Antibody Fv variants against a Gluconacetobacter DUF2171 domain-containing protein

The starting design is an antibody Fv whose heavy chain (HC) and light chain (LC) sit against loops and neighbouring strands of the target, a DUF2171 domain-containing protein from Gluconacetobacter.

Target: MIALSDIHAGMSVVGADGHPVGKVRSVEGATRLLLEDTPTDGDTHYLPTSHIVKITDQVHLDCPAATACTLFDQDLPAGENTT

Starting design: VH: EVQLVQSGAEVKKPGASVKVSCKASGYSFISSSWHWVRQAPGQGLEWIGYIFPKYSHTTYRRKFQGRVTMTADTSTSTVYMELSSLRSEDTAVYYCARTNVLEEDAYAFAYWGQGTLVTVSS VL: DVQVTQSPSSLSASVGDRVTITCRSSQSHKWWEDGNNLSWYLHKPGKAPQLLIYEASNRASGVPDRFSGSGSGTDFTLTISSLQPEDFATYYCQQSSWDSWTFGQGTKVEIK

Backbone model:
């Protein structure tokens, strides 16, 4: 069972291949993580929480890191910043 | 228990291609990463790349980019590695290996196939 | 680019000896996580490699407690506290990085 309350700022986010996707800045609502230090550009991006499969000292995703990066900033509410 | 069974030894001429198979049993085929590693005679282990079937994702070590293709057949739980334009230095034992994020050793190669000898000779 | 260097390249030892193998990774200035994603493997001719240690210090299932791993950052050590006859093999460290799973060059442990 995934409990979003176990996610804290500063935790590393890793793909199913163990490669980095970023660090958690915040959990926003029940539906997305705001990530920083992302491998695409070093900037912040949103990732859907639906891809979280395991939480340890890191947040683990159900997809490889490169795939996770293609999911950044999808389904954003109107007016949200993207880079 | 996870078991990985590879296809038999191959003898090829330079310039040909080889396709090695790795049949997985146990569990979680499409949600695992399937890696290929080789060892040439007198050399160490060399990682080639991996496929993640659920998202049809492949990553190849740059040295092999353009010569290697990895595919998966979900109906048979089998992954394939094809290496083209073979050279004598491609003579090696080729291993498949599996990782799965849900394991405690999530990013280490805990499961290996038995290896497939590919010999490239004139 | 991550480079992974093992030391020594080979060693001779007797049953009962304490054996230490080191692994050092180079630093990358880009998108990779350093440290505890290092693994150790044992490899014998004619057999598939066997995972010994994952995440620098955790023994894999079924691995005897004479094997231990330590280290963090760029410097890691595999220790065999009392070498057994079945431990004569080649040992590899492996560090994953942003774009590869790099193995060290190997350390061959031979009977003295």
């Amino acid at each position: 069972m995934i409990a979003l309350s176990d996610i804290h700022a500063g935790m590393s986010v890793v793909g199913a291949d163990g490669h980095p996707v970023g660090k958690v800045r915040s959990v926003e609502g029940a539906t997305r993580l705001l990530l920083e230090d992302t491998p695409t550009d070093g900037d912040t991006h949103y990732l859907p929480t639906s891809h979280i499969v395991k939480i340890t000292d890191q947040v683990h995703l159900d997809c490889p890191a490169a795939t996770a990066c293609t999911l950044f900033d999808q389904d954003l509410p109107a007016g949200e910043n993207t880079t | 228990e996870v078991q990985l069974v590879q296809s038999g030894a191959e003898v090829k001429k330079p310039g040909a291609s080889v396709k090695v198979s790795c049949k997985a049993s146990g569990y979680s085929f499409i949600s695992s990463s399937w890696h290929w590693v080789r060892q040439a005679p007198g050399q160490g282990l060399e990682w080639i790349g991996y496929i993640f079937p659920k998202y049809s994702h492949t990553t190849y070590r740059r040295k092999f980019q353009g010569r290697v293709t990895m595919t998966a057949d979900t109906s048979t739980s089998t992954v394939y590695m094809e290496l083209s334009s073979l050279r004598s230095e491609d003579t090696a034992v080729y291993y498949c290996a599996r990782t799965n994020v849900l394991e405690e050793d999530a990013y280490a190669f805990a499961y290996w196939g038995q290896g497939t000898l590919v010999t490239v000779s004139s | 680019d991550v480079q992974v260097t093992q030391s020594p390249s080979s060693l001779s030892a007797s049953v009962g000896d304490r054996v230490t193998i080191t692994c050092r990774s180079s630093q990358s200035h880009k998108w990779w996580e350093d440290g505890n994603n290092l693994s150790w493997y044992l490899h014998k001719p004619g057999k598939a490699p066997q995972l010994l240690i994952y995440e620098a210090s955790n023994r894999a299932s079924g691995v005897p407690d004479r094997f231990s791993g330590s280290g963090s950052g760029t410097d890691f050590t595999l220790t065999i506290s009392s070498l057994q006859p079945e431990d004569f093999a080649t040992y590899y460290c492996q560090q994953s990085s942003w774009d590869s799973w790099t193995f060290g060059q190997g350390t061959k442990v031979e009977i003295k």

Numbering is sequential along each chain. HC CDR2 lies along target Asp62 to Thr67 and reaches Ala16 and Asp17, while HC CDR3 meets the target's Gly15 to Gly18 loop, Val53, Lys54 and His60. The LC touches target Ser12, Asp17, His19, Gln58 and the region around Pro39. All structures and effects are computational predictions, with nothing measured in a laboratory. Each design is built from and compared with the best so far, called the reference.

HC p.His57Ile replaces a CDR2 histidine that rests on target Pro64. The predicted effect is strongly negative. No reliable pose emerges, though a branched side chain may fit the proline less well than a flat ring.

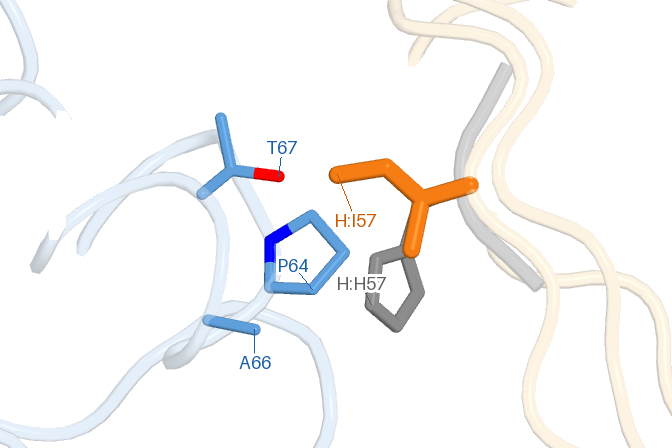
HC p.His57Ile, with the old side chain gray, the new one orange and target Pro64, Ala66 and Thr67 blue. In every panel, a dashed line is a polar contact in that particular model; a bond that most other predictions lack is treated as absent in the text.

HC p.Tyr107Phe removes the hydroxyl from a CDR3 tyrosine that covers target Ala16 to Gly18 and hydrogen-bonds to His60 and the Gly15 backbone. Predicted binding is much weaker. The antibody cannot be placed with confidence, which suggests that those bonds help anchor it.

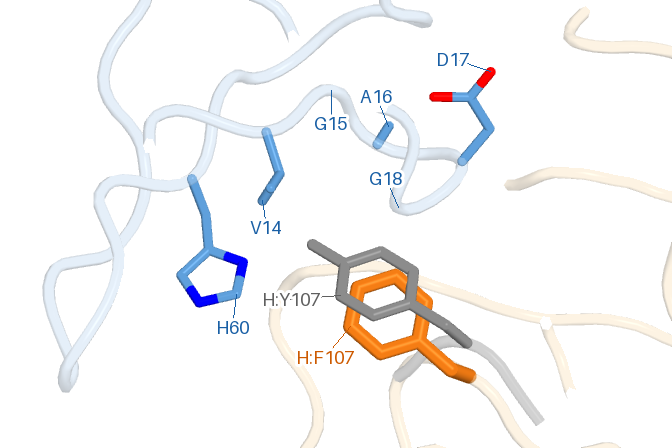
HC p.Tyr107Phe beside target Val14 to Gly18 and His60.

In HC CDR2, p.Tyr55Lys replaces a ring that hydrogen-bonds to target Asp62 and lies against Cys63 and Thr67. The result is far weaker predicted binding, with an uncertain pose. Lysine could pair with the aspartate but probably cannot replace the ring's packing.

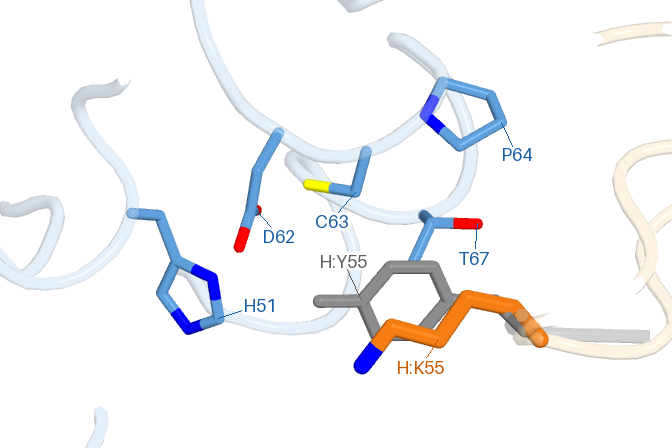
HC p.Tyr55Lys, overlaid on the earlier pose, near target Asp62, Cys63 and Thr67.

HC p.Phe52Leu shrinks the CDR2 side chain that bridges target Ala16 and Pro64. This has a large negative predicted effect. The new contacts are unresolved, but hydrophobicity alone seems insufficient without the ring's breadth.

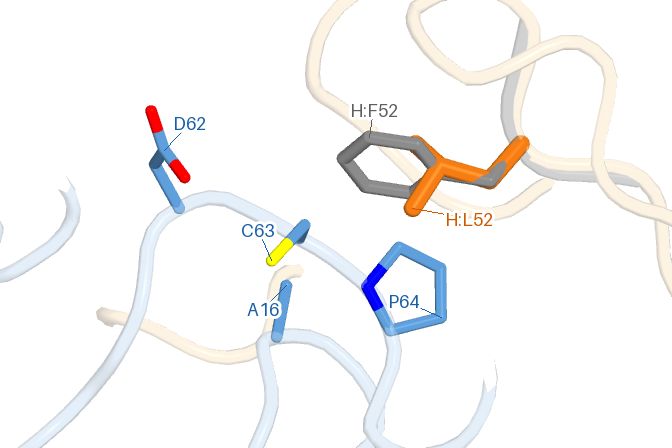
HC p.Phe52Leu, overlaid on the earlier pose, near target Ala16 and Pro64.

HC p.Phe52Asp puts a carboxylate in place of the same ring between target Ala16 and Pro64. Predicted binding is far weaker, and no dependable complex forms. Burying a charge against nonpolar residues, close to target Asp62, is probably costly.

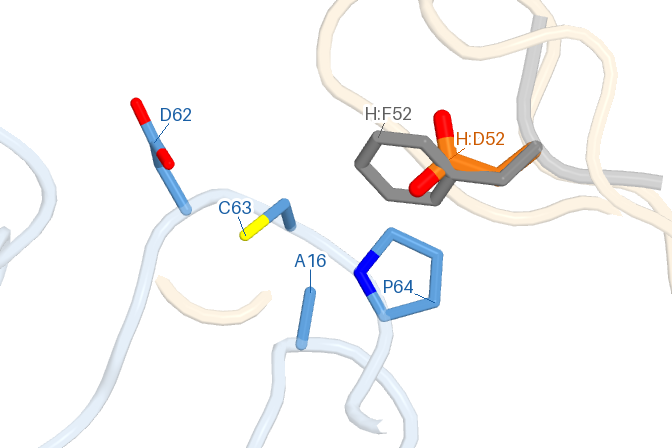
HC p.Phe52Asp beside target Ala16, Asp62 and Pro64.

HC p.Val101Ile enlarges a CDR3 valine that touches target Ala16, Val53 and His60 and bonds through its backbone to Lys54. Although the change is small, the predicted effect is sharply negative. The pose is uncertain, perhaps because the site lacks room for another carbon.

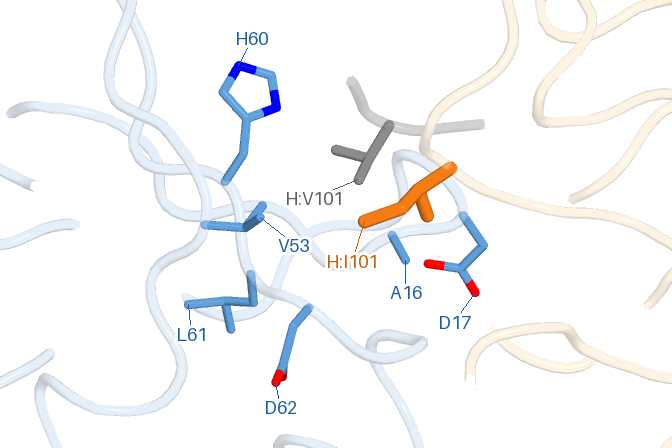
HC p.Val101Ile among target Ala16, Val53 and His60.

HC p.His57Asp exchanges the ring on target Pro64 for a short acid. Much weaker predicted binding follows, without a trustworthy pose. As with isoleucine, loss of ring packing is a plausible cause, and the starting design remains the reference.

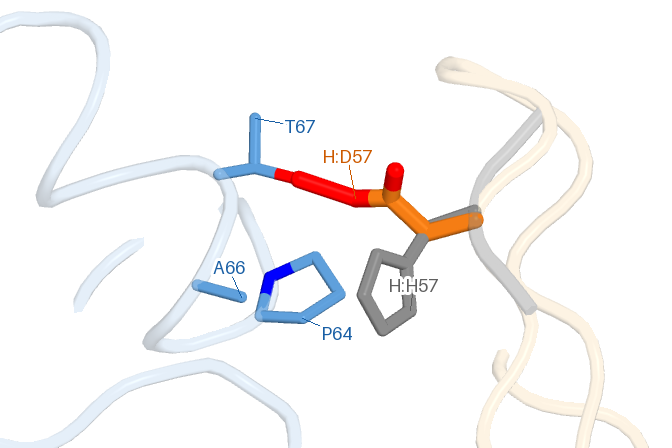
HC p.His57Asp beside target Pro64, Ala66 and Thr67.

LC p.Gly35Phe adds a side chain at a CDR1 position with no consistent target contact. The predicted effect is positive, and this design becomes the reference. The phenylalanine lies on target Val14 and Pro20, probably helping by covering their nonpolar surface. Nearby, LC Trp31 trades contact with target Pro39 for Gly22.

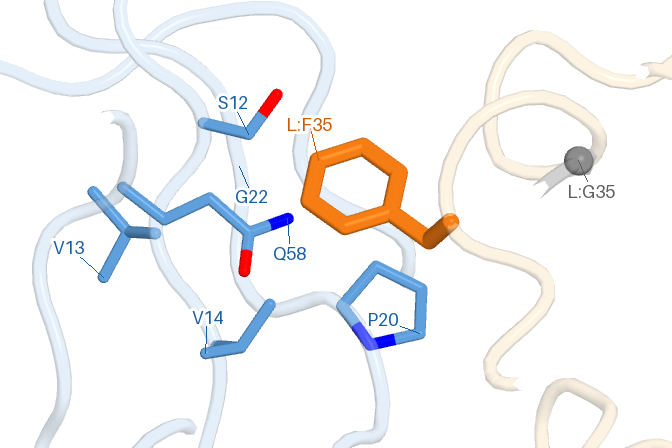
LC p.Gly35Phe near target Val14 and Pro20, with the old binder overlaid on the new pose.

HC p.Ser33Thr adds a methyl group to a CDR1 serine that only grazes target Ala16 and Asp17. Predicted binding is essentially unchanged, so the mutation is not kept. The pose shifts, bringing the threonine onto target Pro64. HC Tyr50 switches its hydrogen bonding from target Asp17 to Thr67, HC Tyr55 gains a bond to target His51, and HC Phe52 leaves target Ala16. Gains and losses appear to cancel.

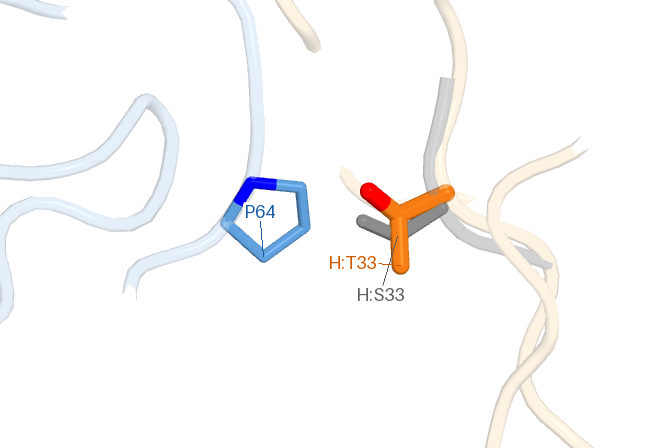
HC p.Ser33Thr near target Pro64, with the old binder overlaid on the new pose.

In LC CDR1, p.Asn37Trp replaces an asparagine in marginal contact with target Gly18. Predicted binding is stronger, and the mutation joins LC Phe35 in the reference. The tryptophan covers target Val14 and Gly18 and hydrogen-bonds to the Gly18 backbone, while LC Asp34 gains a salt bridge to target Lys23. Glycine leaves its backbone accessible, which likely suits a broad ring carrying a hydrogen-bond donor.

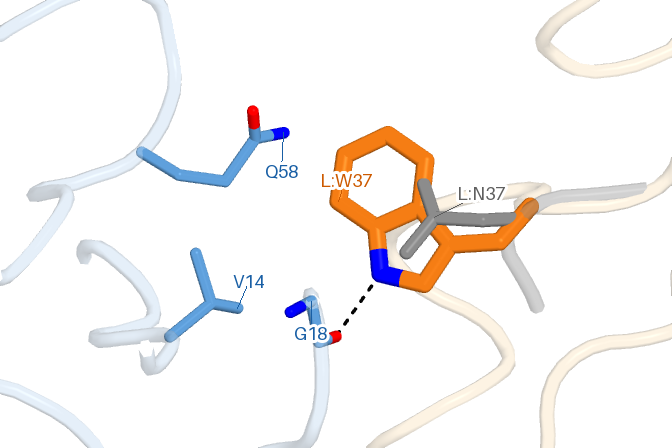
LC p.Asn37Trp beside target Val14, Gly18 and Gln58.

HC p.Tyr107Leu replaces the tyrosine that now spans target Val14 to Gly18 and His60, still bonded to Gly15 and His60. The predicted effect is negative and large. Leucine reaches only target Asp17 and Gly18, and in the shifted pose HC Tyr50 loses target Asp17 and HC Phe52 loses target Ala16. The tyrosine thus seems to hold neighbouring contacts in register.

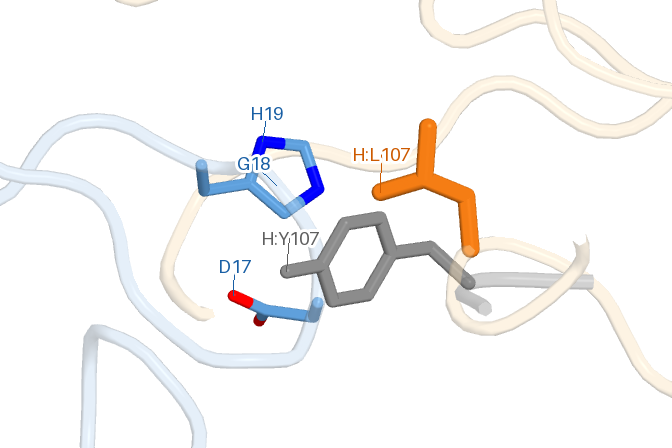
HC p.Tyr107Leu near target Asp17 to His19, with the old binder overlaid on the new pose.

One design combines HC p.Phe52Tyr, LC p.Trp31Ile and LC p.Ser96Tyr. In the reference, the phenylalanine bridges target Ala16 and Pro64, the CDR1 tryptophan touches target Pro20 and Pro39, and the CDR3 serine skims target Asp17 and His19. Together the mutations give weaker predicted binding, and none is kept. HC Tyr52 adds a bond to the target Asp62 backbone, LC Ile31 retains only target Pro20, and LC Tyr96 meets target Gly18. Meanwhile LC Trp37 loses its packing on that glycine, and HC Val101 leaves target Ala16. Competition for Gly18 may contribute, but no single mutation can be blamed.

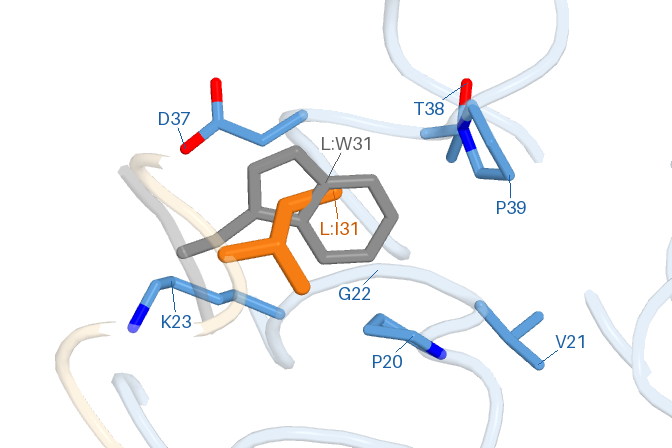
LC p.Trp31Ile near target Pro20, Lys23 and Pro39.

LC p.Trp31Tyr, p.Phe35Leu and p.Trp98Met are made together. Beforehand, Trp31 touches target Pro20 and Pro39, Phe35 lies against target Ser12, Val14 and Gln58, and the backbone of Trp98 in CDR3 bonds to target His19. The combined predicted effect is positive, and all three enter the reference. LC Tyr31 contacts target Lys23 and Asp37, hydrogen-bonding to Asp37 and, through its own backbone, to Lys23. LC Leu35 covers target Val14, Pro20 and Gln58, and LC Met98 keeps the backbone bond while reaching target Pro20. LC Trp32 also settles against target Ser12, Gly22 and Lys23, although LC Trp37 leaves target Val14. Smaller side chains may let the loops seat more closely, but their contributions cannot be separated.

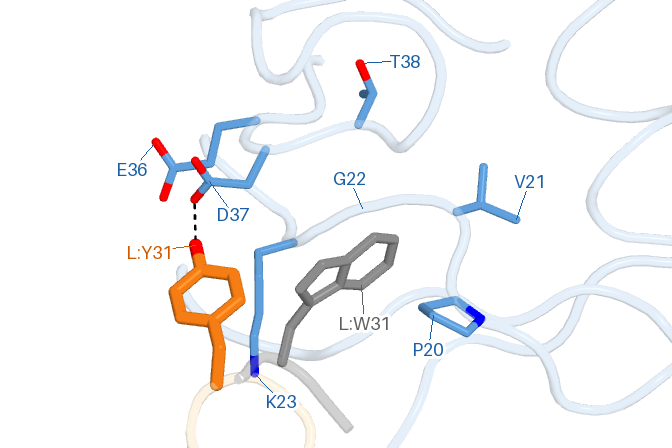
LC p.Trp31Tyr near target Pro20, Lys23 and Asp37.

LC p.Trp101Arg puts a positive charge where a CDR3 tryptophan rests against target Asp17. Predicted binding becomes weaker. The arginine hardly reaches the aspartate and forms no salt bridge, and LC Tyr31 loses its bonds to target Lys23 and Asp37. The ring's shape apparently matters more here than an opposite charge.

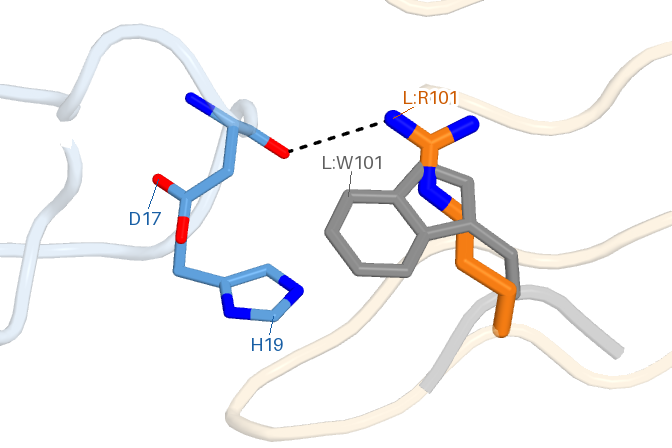
LC p.Trp101Arg beside target Asp17 and His19.

HC p.Tyr107Phe is now made in the current reference, where the tyrosine still bonds to target Gly15 and His60. Its predicted effect is negative. The ring stays against target Ala16 to Gly18 and His60, but both hydrogen bonds vanish, as do some contacts of LC Tyr31 and Trp32. The penalty is smaller than in the starting design, possibly because the altered LC helps hold the pose.

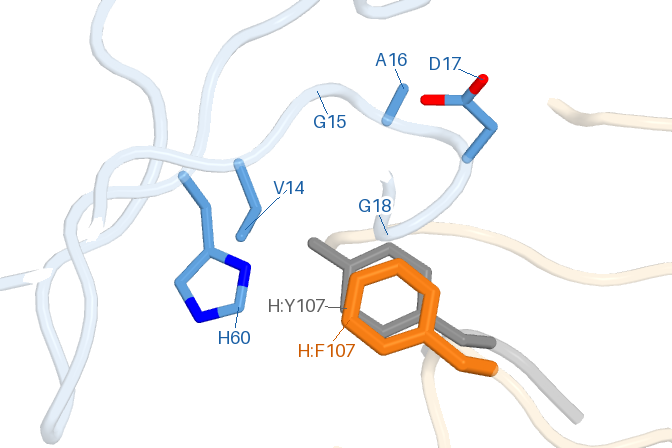
HC p.Tyr107Phe near target Gly15, Asp17 and His60.

LC p.Trp37Tyr changes the ring that touches target Gly18 and Gln58 and bonds to the Gly18 backbone. This design has far weaker predicted binding. The tyrosine gives up Gly18 and hydrogen-bonds to target Gln58, while LC Asp34 loses a bond to that glutamine. A phenol probably cannot place its donor and ring as the indole does.

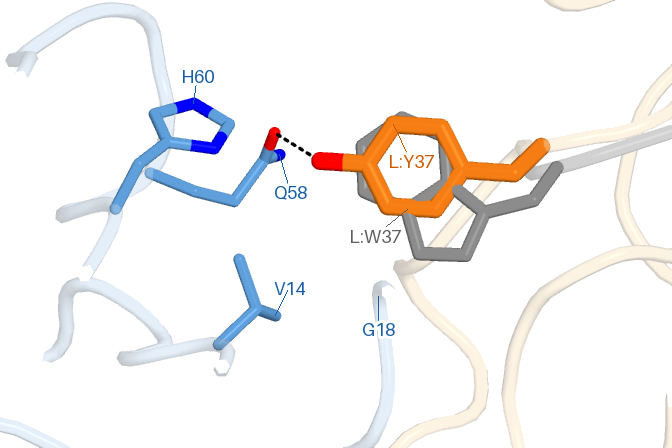
LC p.Trp37Tyr beside target Val14, Gly18 and Gln58.

Another design joins HC p.Tyr55His with LC p.Trp32Ile and p.Trp37Tyr. The original residues respectively touch target Asp62, Cys63 and Thr67; Ser12, Pro20, Gly22 and Lys23; and Gly18 and Gln58. A strongly negative predicted effect results, with no reliable pose to inspect. LC p.Trp37Tyr could account for it alone, so the other mutations' roles remain unknown.

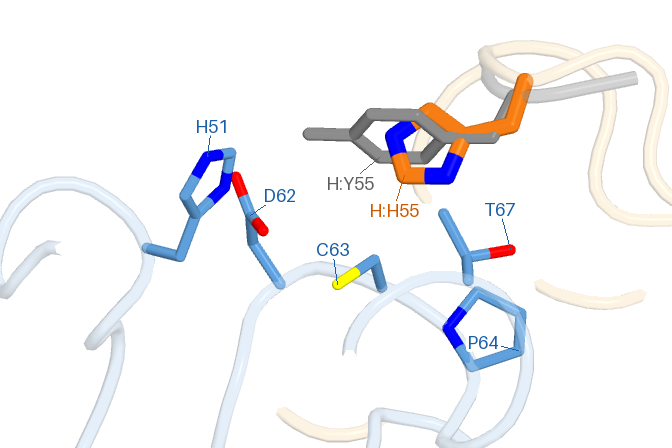
HC p.Tyr55His, overlaid on the earlier pose, near target Asp62, Cys63 and Thr67.

The highest-ranked design differs from the start by LC p.Trp31Tyr, p.Gly35Leu, p.Asn37Trp and p.Trp98Met. Its predicted binding is much stronger than the starting design's, and its interface is modelled with confidence.

Final design: VH: EVQLVQSGAEVKKPGASVKVSCKASGYSFISSSWHWVRQAPGQGLEWIGYIFPKYSHTTYRRKFQGRVTMTADTSTSTVYMELSSLRSEDTAVYYCARTNVLEEDAYAFAYWGQGTLVTVSS VL: DVQVTQSPSSLSASVGDRVTITCRSSQSHKYWEDLNWLSWYLHKPGKAPQLLIYEASNRASGVPDRFSGSGSGTDFTLTISSLQPEDFATYYCQQSSMDSWTFGQGTKVEIK

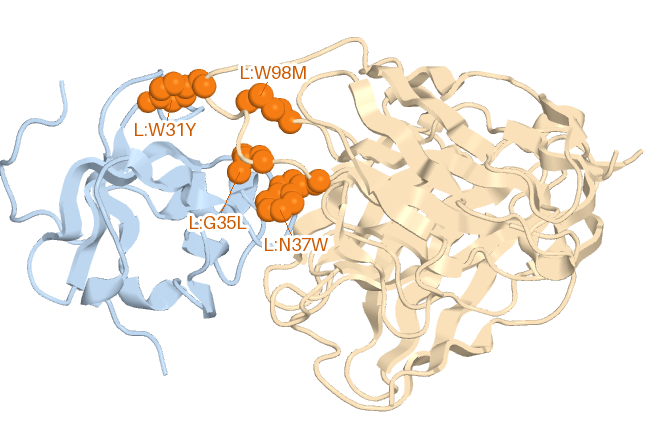
The final complex, with the target pale blue, the binder pale orange and side chains that differ from the start as orange spheres.

Against this target, the predictions favor rings that cover the Gly15 to Gly18 loop and hydrogen-bond to its backbone, specifically tyrosine at HC 107 and tryptophan at LC 37. They also favor keeping HC Phe52, Tyr55 and His57 along target Asp62 to Thr67, the compact HC Val101 by target Val53 and His60, and LC Trp101 on target Asp17. A hydrophobic side chain at LC 35 suits target Val14 and Pro20, with leucine there favored as a set with LC Tyr31 and Met98. The predictions argue against replacing the HC rings with aliphatic or charged residues, removing the HC Tyr107 hydroxyl, enlarging HC Val101, or giving up ring packing merely to put a positive charge near a target aspartate.